# An antibody Fv against an Asp23/Gls24 family protein

The binder covers a mostly hydrophobic helical patch and the neighbouring loop on an Asp23/Gls24 family envelope stress response protein from Paenibacillus, of which this sequence may be one domain.

Target: MMIQTSEGKVSISNQVITKITEKALRDIEGIRVVTGGLNDILSQLSSSRQSKGITIHRLDAVTNVELRIIVDYGVKIHQVCRELQQRVKNLIENITGSSIGEIFVKVEGIALD

Starting Fv: VH: EVQLVQSGPELKKPGASVKVSCKASGYNIAESIMNWVRQAPGQGLEWMGWILGLIDQTTYADDFKGRFVFSLDTSVSTAYLQISSLKAEDTAVYYCERVSKEGNWGQGTLVTVSS VL: DIQVTQSPSSLSASVGDRVTITCITSTDISTFLNWYQQKPGKVPKLLISGASTLLPGVPSRFSGSGSGTDFTLTISSLQPEDVATYYCLQNYGDIFTFGQGTKVEIK

Backbone model:
Amino acid sequence: MMIQTSEGKVSISNQVITKITEKALRDIEGIRVVTGGLNDILSQLSSSRQSKGITIHRLDAVTNVELRIIVDYGVKIHQVCRELQQRVKNLIENITGSSIGEIFVKVEGIALD
Amino acid sequence: EVQLVQSGPELKKPGASVKVSCKASGYNIAESIMNWVRQAPGQGLEWMGWILGLIDQTTYADDFKGRFVFSLDTSVSTAYLQISSLKAEDTAVYYCERVSKEGNWGQGTLVTVSS
Amino acid sequence: DIQVTQSPSSLSASVGDRVTITCITSTDISTFLNWYQQKPGKVPKLLISGASTLLPGVPSRFSGSGSGTDFTLTISSLQPEDVATYYCLQNYGDIFTFGQGTKVEIK
Repeated sequence: MMIQTSEGKVSISNQVITKITEKALRDIEGIRVVTGGLNDILSQLSSSRQSKGITIHRLDAVTNVELRIIVDYGVKIHQVCRELQQRVKNLIENITGSSIGEIFVKVEGIALD
Repeated sequence: EVQLVQSGPELKKPGASVKVSCKASGYNIAESIMNWVRQAPGQGLEWMGWILGLIDQTTYADDFKGRFVFSLDTSVSTAYLQISSLKAEDTAVYYCERVSKEGNWGQGTLVTVSS
Repeated sequence: DIQVTQSPSSLSASVGDRVTITCITSTDISTFLNWYQQKPGKVPKLLISGASTLLPGVPSRFSGSGSGTDFTLTISSLQPEDVATYYCLQNYGDIFTFGQGTKVEIK
């Protein structure tokens, strides 16, 4: 984590990291991002990105990502969460050349359809 | 093996447009940041901006907002730089550069704008 | 935008000399600074990423140091093949900036 092994490192903005993460979420079947409600309104009044269910935490050179998701009924939750974590990590690390910290996934509900 | 092969030299008149291509091989062009860098004759390197196809994101340095447009065509693994309303001051070598552990650069494309 | 001041603009040194090139940024960029070498008539080449990480194949006489706002490229023993222009690039955030370059010559 604190040791960088990739060449060509770049540090991109939280907005770009959020977009990469959103793309990873959309590519994985059986999940959706938590959206809407009071948190969306409060996020528009602040610099927080919690309205999209994606929160970026940066401390020094370490970027952590928190994801709040809804899973579809019948999916294997632990498998989908690991797939999401790995995809997000791989994309961000490949694009930036930098190690990412933790990807925290909070399952907030199950969609019935 | 990653390679970036750019289109050949261009000679243009002021007011015309040019489209420089950068064909990538050996990786998925959409999943890396592609920088564009300008170097006028006898001058230093200028970062123009980047494109990331994964998220359809372009970012331009202030001096390059307007007449300069980056694009990708993933079906032919090619990045493009289009410059409209060419001026003599646009005369330069234009490089594409992939952000990667190898630091991949295209060979450069000389664009000459003659008055 | 983050300003980058690279110094000196040129230098001349003898084979075997220790050469130091500096880049100073207007704001703290952590370690997000790259060093590039451009030999006469050639395309630029990435030497060092993340302020201090040498790319594979770069001779060990090259080193980078610094964090925050002050960064240094050092050539411990200048060789004839090191004649080039060297550039730093700050790549913190979404907007990148090259330094003005340092032309290194032998003599």

HC and LC mark the binder's heavy and light chains, each numbered sequentially. The HC meets the target's helices around I20 and I95, while LC CDR3 follows the target loop from K9 to S13. All structures and binding changes here are computed predictions, not observations. Each step edits the parent sequence, the best design so far.

## Step 1: HC Q57->N, LC S49->G, LC D94->T

In this variant, the predicted bond with the target is far weaker than in the parent sequence. HC Q57 hydrogen-bonds to target K19 and LC D94 to target S13, while framework residue LC S49 grazes the loop. Shortening or reshaping the polar side chains could break those bonds, but no reliable pose emerges to show it. The edits are dropped.

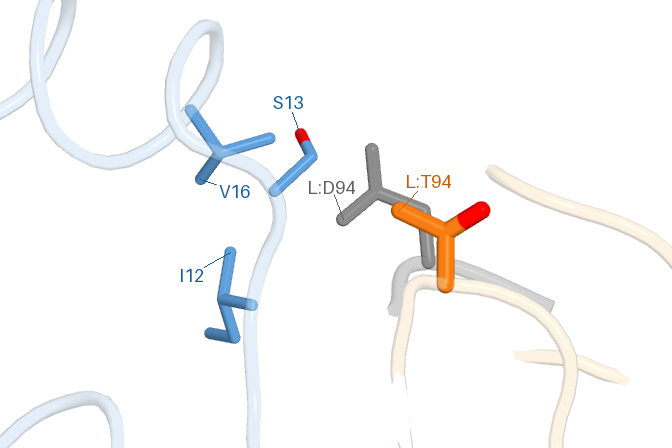
LC D94->T near target I12, S13 and V16, with the old side chain gray, the new one orange and the target blue. Dashes in these pictures mark polar contacts in a single prediction; some don't hold up in repeat predictions, and the text doesn't count them.

## Step 2: HC L52->S, LC S49->T, LC T53->S

With these edits, the binder is expected to bind far worse, and they are discarded. HC L52 rests against target I20 and I95, a greasy spot poorly suited to serine, whereas the LC positions contribute little contact. That makes the leucine's loss the likeliest cause, though it is not isolated and the variant's placement is uncertain.

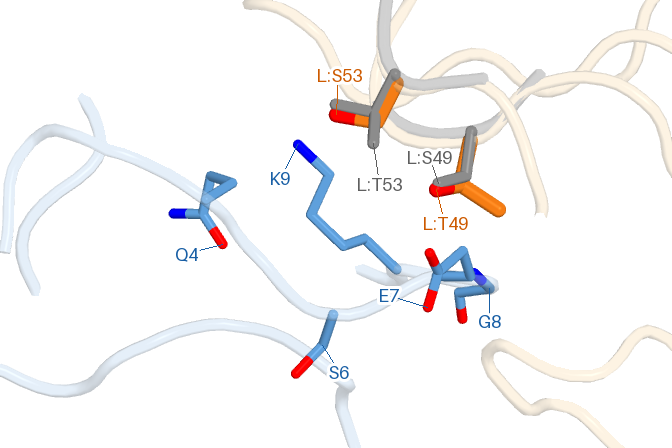
LC S49->T and T53->S, laid onto the parent's pose, near target S6 to K9.

## Step 3: LC S49->D

Judged against the parent sequence, this variant's modelled hold is neither firmer nor looser. Where serine skims the loop, aspartate meets target E7. Added contact may be offset by repulsion between like charges. Serine stays.

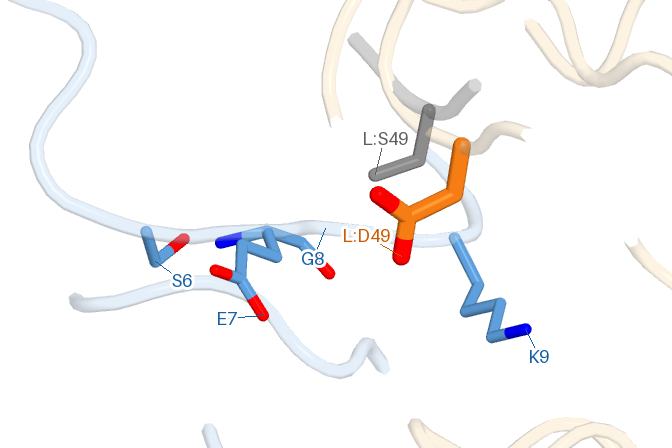
LC S49->D beside target S6, E7, G8 and K9.

## Step 4: LC F96->R

The predicted effect of LC F96->R on binding is favorable. This CDR3 phenylalanine leans on target V10; arginine instead hydrogen-bonds to the backbone and side chain of target S11. The pose shifts, bringing LC T31 and F32 onto target K9 while HC V99 and LC N91 leave V10. A long donor side chain plausibly suits the loop's exposed oxygens. R96 is carried forward.

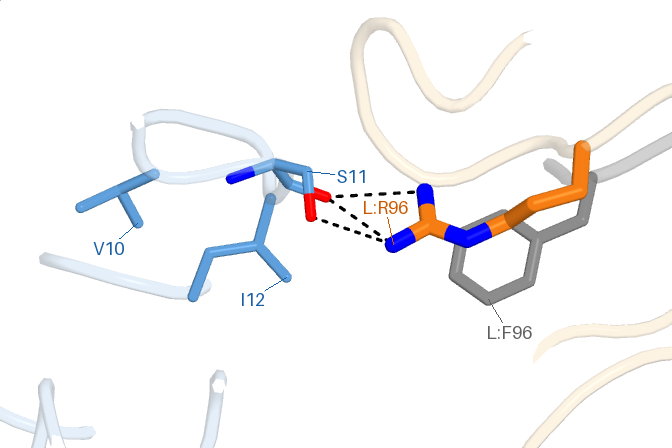
LC F96->R beside target V10, S11 and I12.

## Step 5: HC V99->L

In the model, the HC V99->L form performs on a par with the parent sequence. Both side chains at this CDR3 position lie against target T96. The extra carbon seems to buy little, even with LC F32 now reaching target A61. Valine remains.

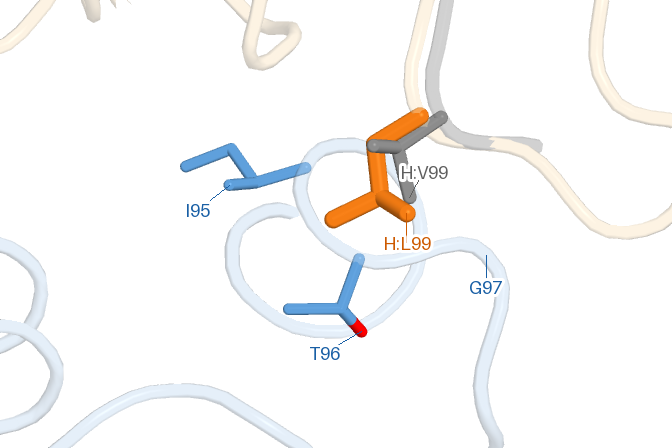
HC V99->L near target I95, T96 and G97.

## Step 6: LC T53->S

The short version for LC T53->S: likely no change in predicted binding. This CDR2 threonine now touches target Q4 and T5, and serine only brushes T5, so the contact looks dispensable. The edit is not kept.

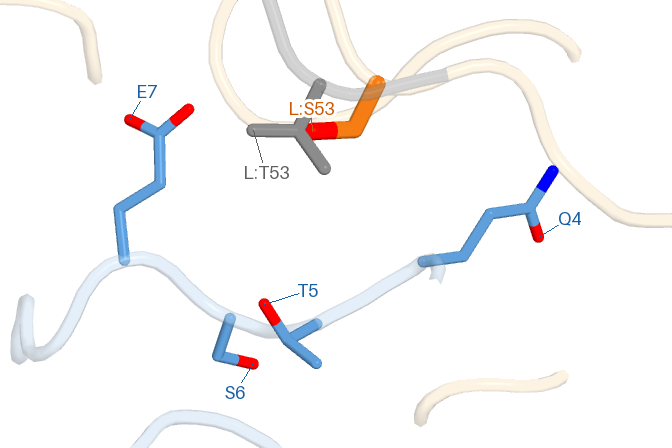
LC T53->S near target Q4, T5, S6 and E7.

## Step 7: HC K101->P, HC G103->S, LC S30->E

In this variant, the computed bond is stronger than in the parent sequence. In HC CDR3, K101 lies against target G97; proline instead meets N94 and makes a backbone hydrogen bond to K9. HC 103 has no lasting contact either way. In LC CDR1, E30 trades serine's slight touch on target A61 for a salt bridge with R58.

The pose shifts again: HC S100 bonds to the target backbone at N94 and G97, HC V99 returns to V10, and LC T31 and F32 release K9. Proline may stiffen the loop usefully, but credit cannot be divided. All three edits are kept.

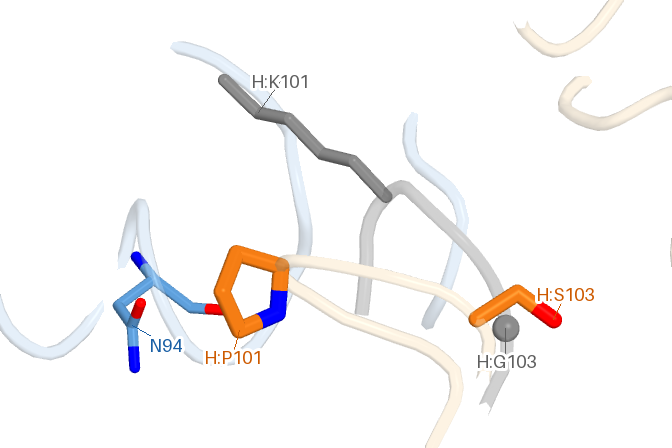
HC K101->P and G103->S near target N94, with the old binder laid onto the new pose.

## Step 8: HC M34->I

As for HC M34->I, the binder is predicted to bind about as well as before. Neither residue at this CDR1 position keeps contact with the target, which fits the result. The parent sequence stands.

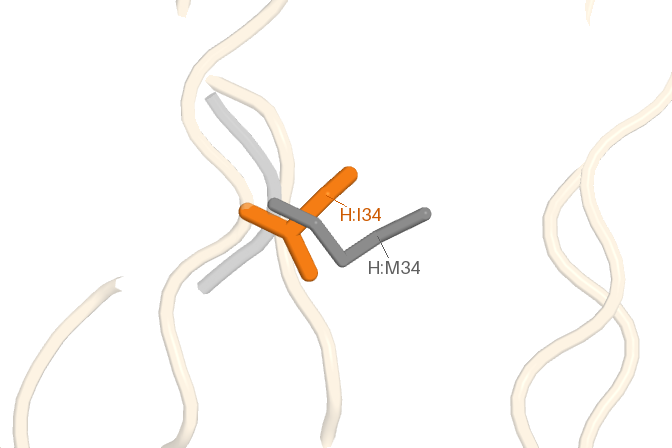
HC M34->I, with no target residue close enough to draw.

## Step 9: LC R96->F

Judged against the parent sequence, this reversion's modelled hold is looser. Phenylalanine regains target V10 but gives up arginine's bond to the S11 backbone, and LC N91 and G93 alter their bonding to S11. As in step 4, hydrogen bonding appears to serve better here than an aromatic ring. Arginine stays.

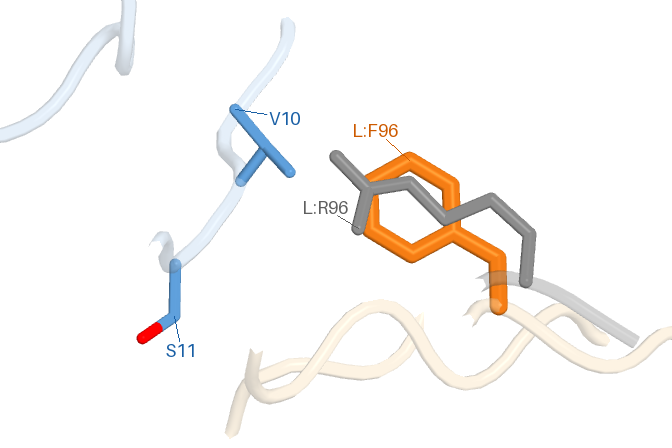
LC R96->F beside target V10 and S11.

## Step 10: LC G93->Y

The call on predicted binding for LC G93->Y is neutral. Tyrosine preserves glycine's backbone bonding to target S11 and spreads over I12, S13 and R58. However, the LC E30 salt bridge and an LC N91 bond to S11 disappear, so gains and losses may cancel. Glycine is retained.

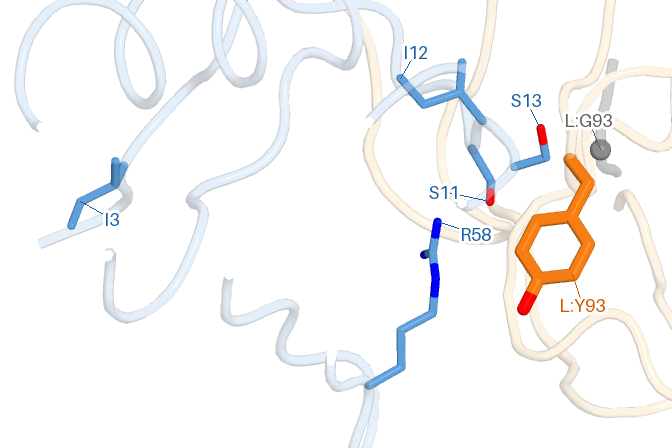
LC G93->Y among target I3, S11, I12, S13 and R58.

## Step 11: HC S100->Q, LC G50->H, LC D94->F

This form is predicted to perform far worse than the parent sequence and is dropped. HC S100 bonds to the backbone of target N94, I95 and G97, LC D94 bonds to S13, and LC G50 sits just off E7 and G8. Every replacement is bulkier, and phenylalanine cannot reproduce aspartate's hydrogen bonds. Without a trustworthy pose, crowding and lost bonds remain conjectures.

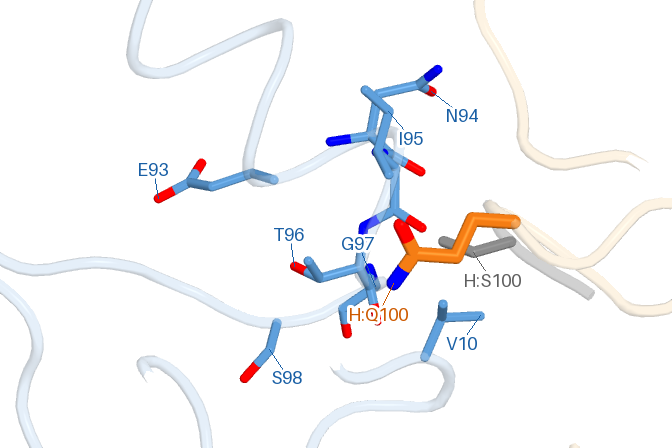
HC S100->Q, laid onto the parent's pose, near target V10 and E93 to S98.

## Step 12: HC I55->F, LC F32->Y, LC Y92->W

The short version for this trio: likely much worse binding, by prediction. HC I55 fits against target K19 and I20, LC F32 against I3, T5, S6 and S11, and LC Y92 against I3. Enlarging all three may overfill the interface, but the model cannot place the variant convincingly. None is kept.

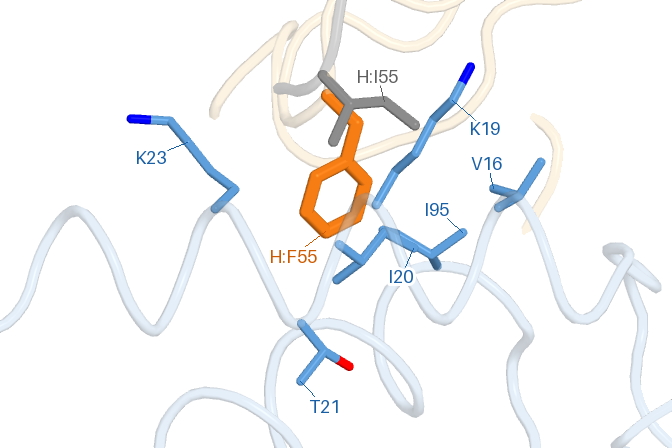
HC I55->F, laid onto the parent's pose, near target V16, K19, I20 and K23.

## Step 13: LC F32->T

In the LC F32->T variant, the computed bond is about as strong as in the parent sequence. Threonine gives up the ring's spread across the target's N-terminal stretch and only grazes S11. The contacts do not explain why this costs so little. Phenylalanine remains.

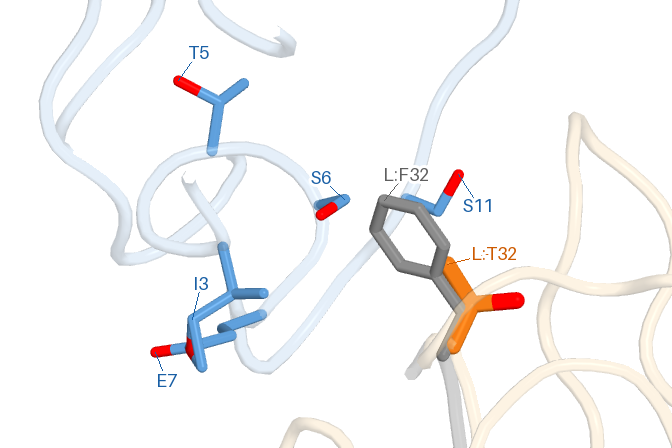
LC F32->T near target I3, T5, S6 and S11.

## Step 14: HC S32->Y, HC S100->V, LC G50->Y

With these edits, predicted binding ends up far worse. HC Y32 just reaches target N94, and LC Y50 lies against K9. HC V100 touches target V10 and T96 but lacks serine's hydroxyl for bonding to the backbone, and HC L54 loses I20. New packing apparently fails to repay these losses, though no edit is isolated. All are discarded.

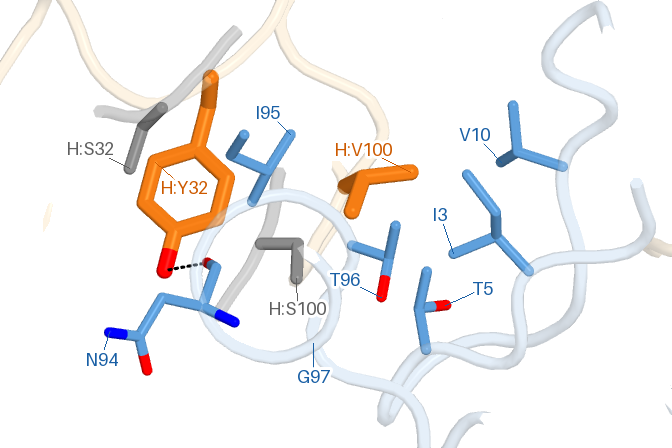
HC S100->V and S32->Y near target V10 and N94 to G97.

## Step 15: HC M34->I, HC V99->T, LC N91->S

Judged against the parent sequence, this variant's predicted hold is firmer. HC I34 still makes no steady contact. HC T99 keeps target V10 and exchanges K9 for G8. LC S91 loses asparagine's bond to the K9 backbone but stays on V10 and adds backbone pairing with S11, while LC F32 gains V10.

Small polar side chains may let the target loop settle closer. Since HC M34->I alone is neutral, the other two edits are the likelier contributors. All three are carried forward.

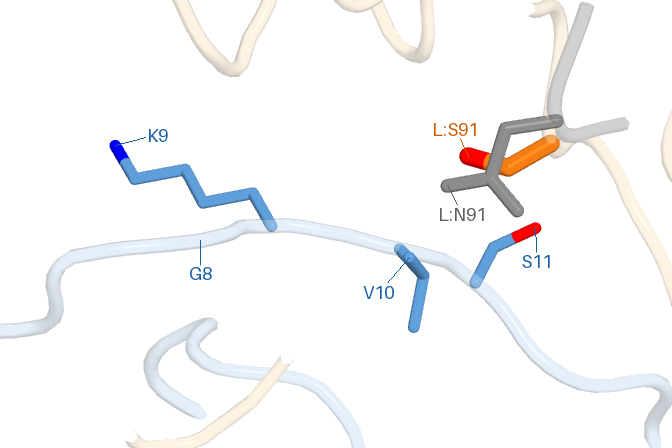
LC N91->S beside target G8, K9, V10 and S11.

## Step 16: HC P101->K, LC S91->D, LC R96->Y

The predicted effect of this combination is strongly unfavorable. HC K101 loses proline's backbone pairing with target E7 and its contact with N94, merely skirting E93 and G97. LC D91 leaves V10 and keeps only part of the bonding to S11, and LC Y96 loses steady contact altogether. HC S100 and LC N34 also lose bonds to the target backbone. The damage looks distributed, and the edits are rejected.

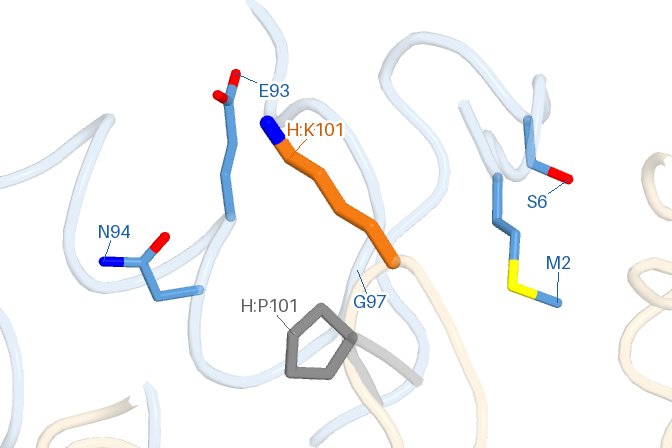
HC P101->K near target S6, E93, N94 and G97.

## The resulting design

The best design comes from step 15, with a confidently modelled interface and far better predicted binding than the start. It carries HC M34->I, V99->T, K101->P and G103->S, and LC S30->E, N91->S and F96->R.

Final Fv: VH: EVQLVQSGPELKKPGASVKVSCKASGYNIAESIINWVRQAPGQGLEWMGWILGLIDQTTYADDFKGRFVFSLDTSVSTAYLQISSLKAEDTAVYYCERTSPESNWGQGTLVTVSS VL: DIQVTQSPSSLSASVGDRVTITCITSTDIETFLNWYQQKPGKVPKLLISGASTLLPGVPSRFSGSGSGTDFTLTISSLQPEDVATYYCLQSYGDIRTFGQGTKVEIK

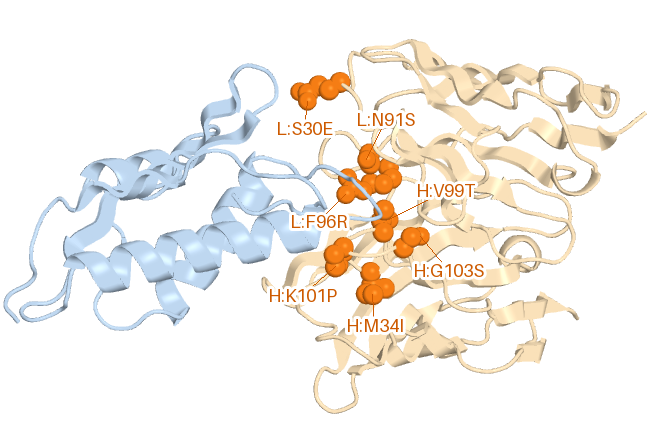
The final complex, with the target pale blue, the binder pale orange and side chains that differ from the start as orange spheres.

## What this target wants

On the helices, the predictions favor keeping aliphatic HC I33, L52, L54 and I55 over the patch around target I20, L91 and I95, with HC W50 on V16. Polar partners line the rim: HC E31 for target R87, HC Q57 for K19 and LC E30 for R58.

Along the loops, they favor hydrogen bonds, especially to the target backbone. The clearest case is arginine rather than phenylalanine at LC 96, facing S11. Compact LC S91 and HC T99 beside target V10, and HC P101 at N94, are supported only in combination. HC S100 and LC D94 look worth preserving, since every variant replacing either is predicted to bind far worse, though always with other edits present.

The predictions discourage enlarging several interface residues at once or trading backbone-binding groups for hydrophobic bulk. An acid at LC 49, beside target E7, or extra size at LC 93 or HC 99 brings no predicted gain.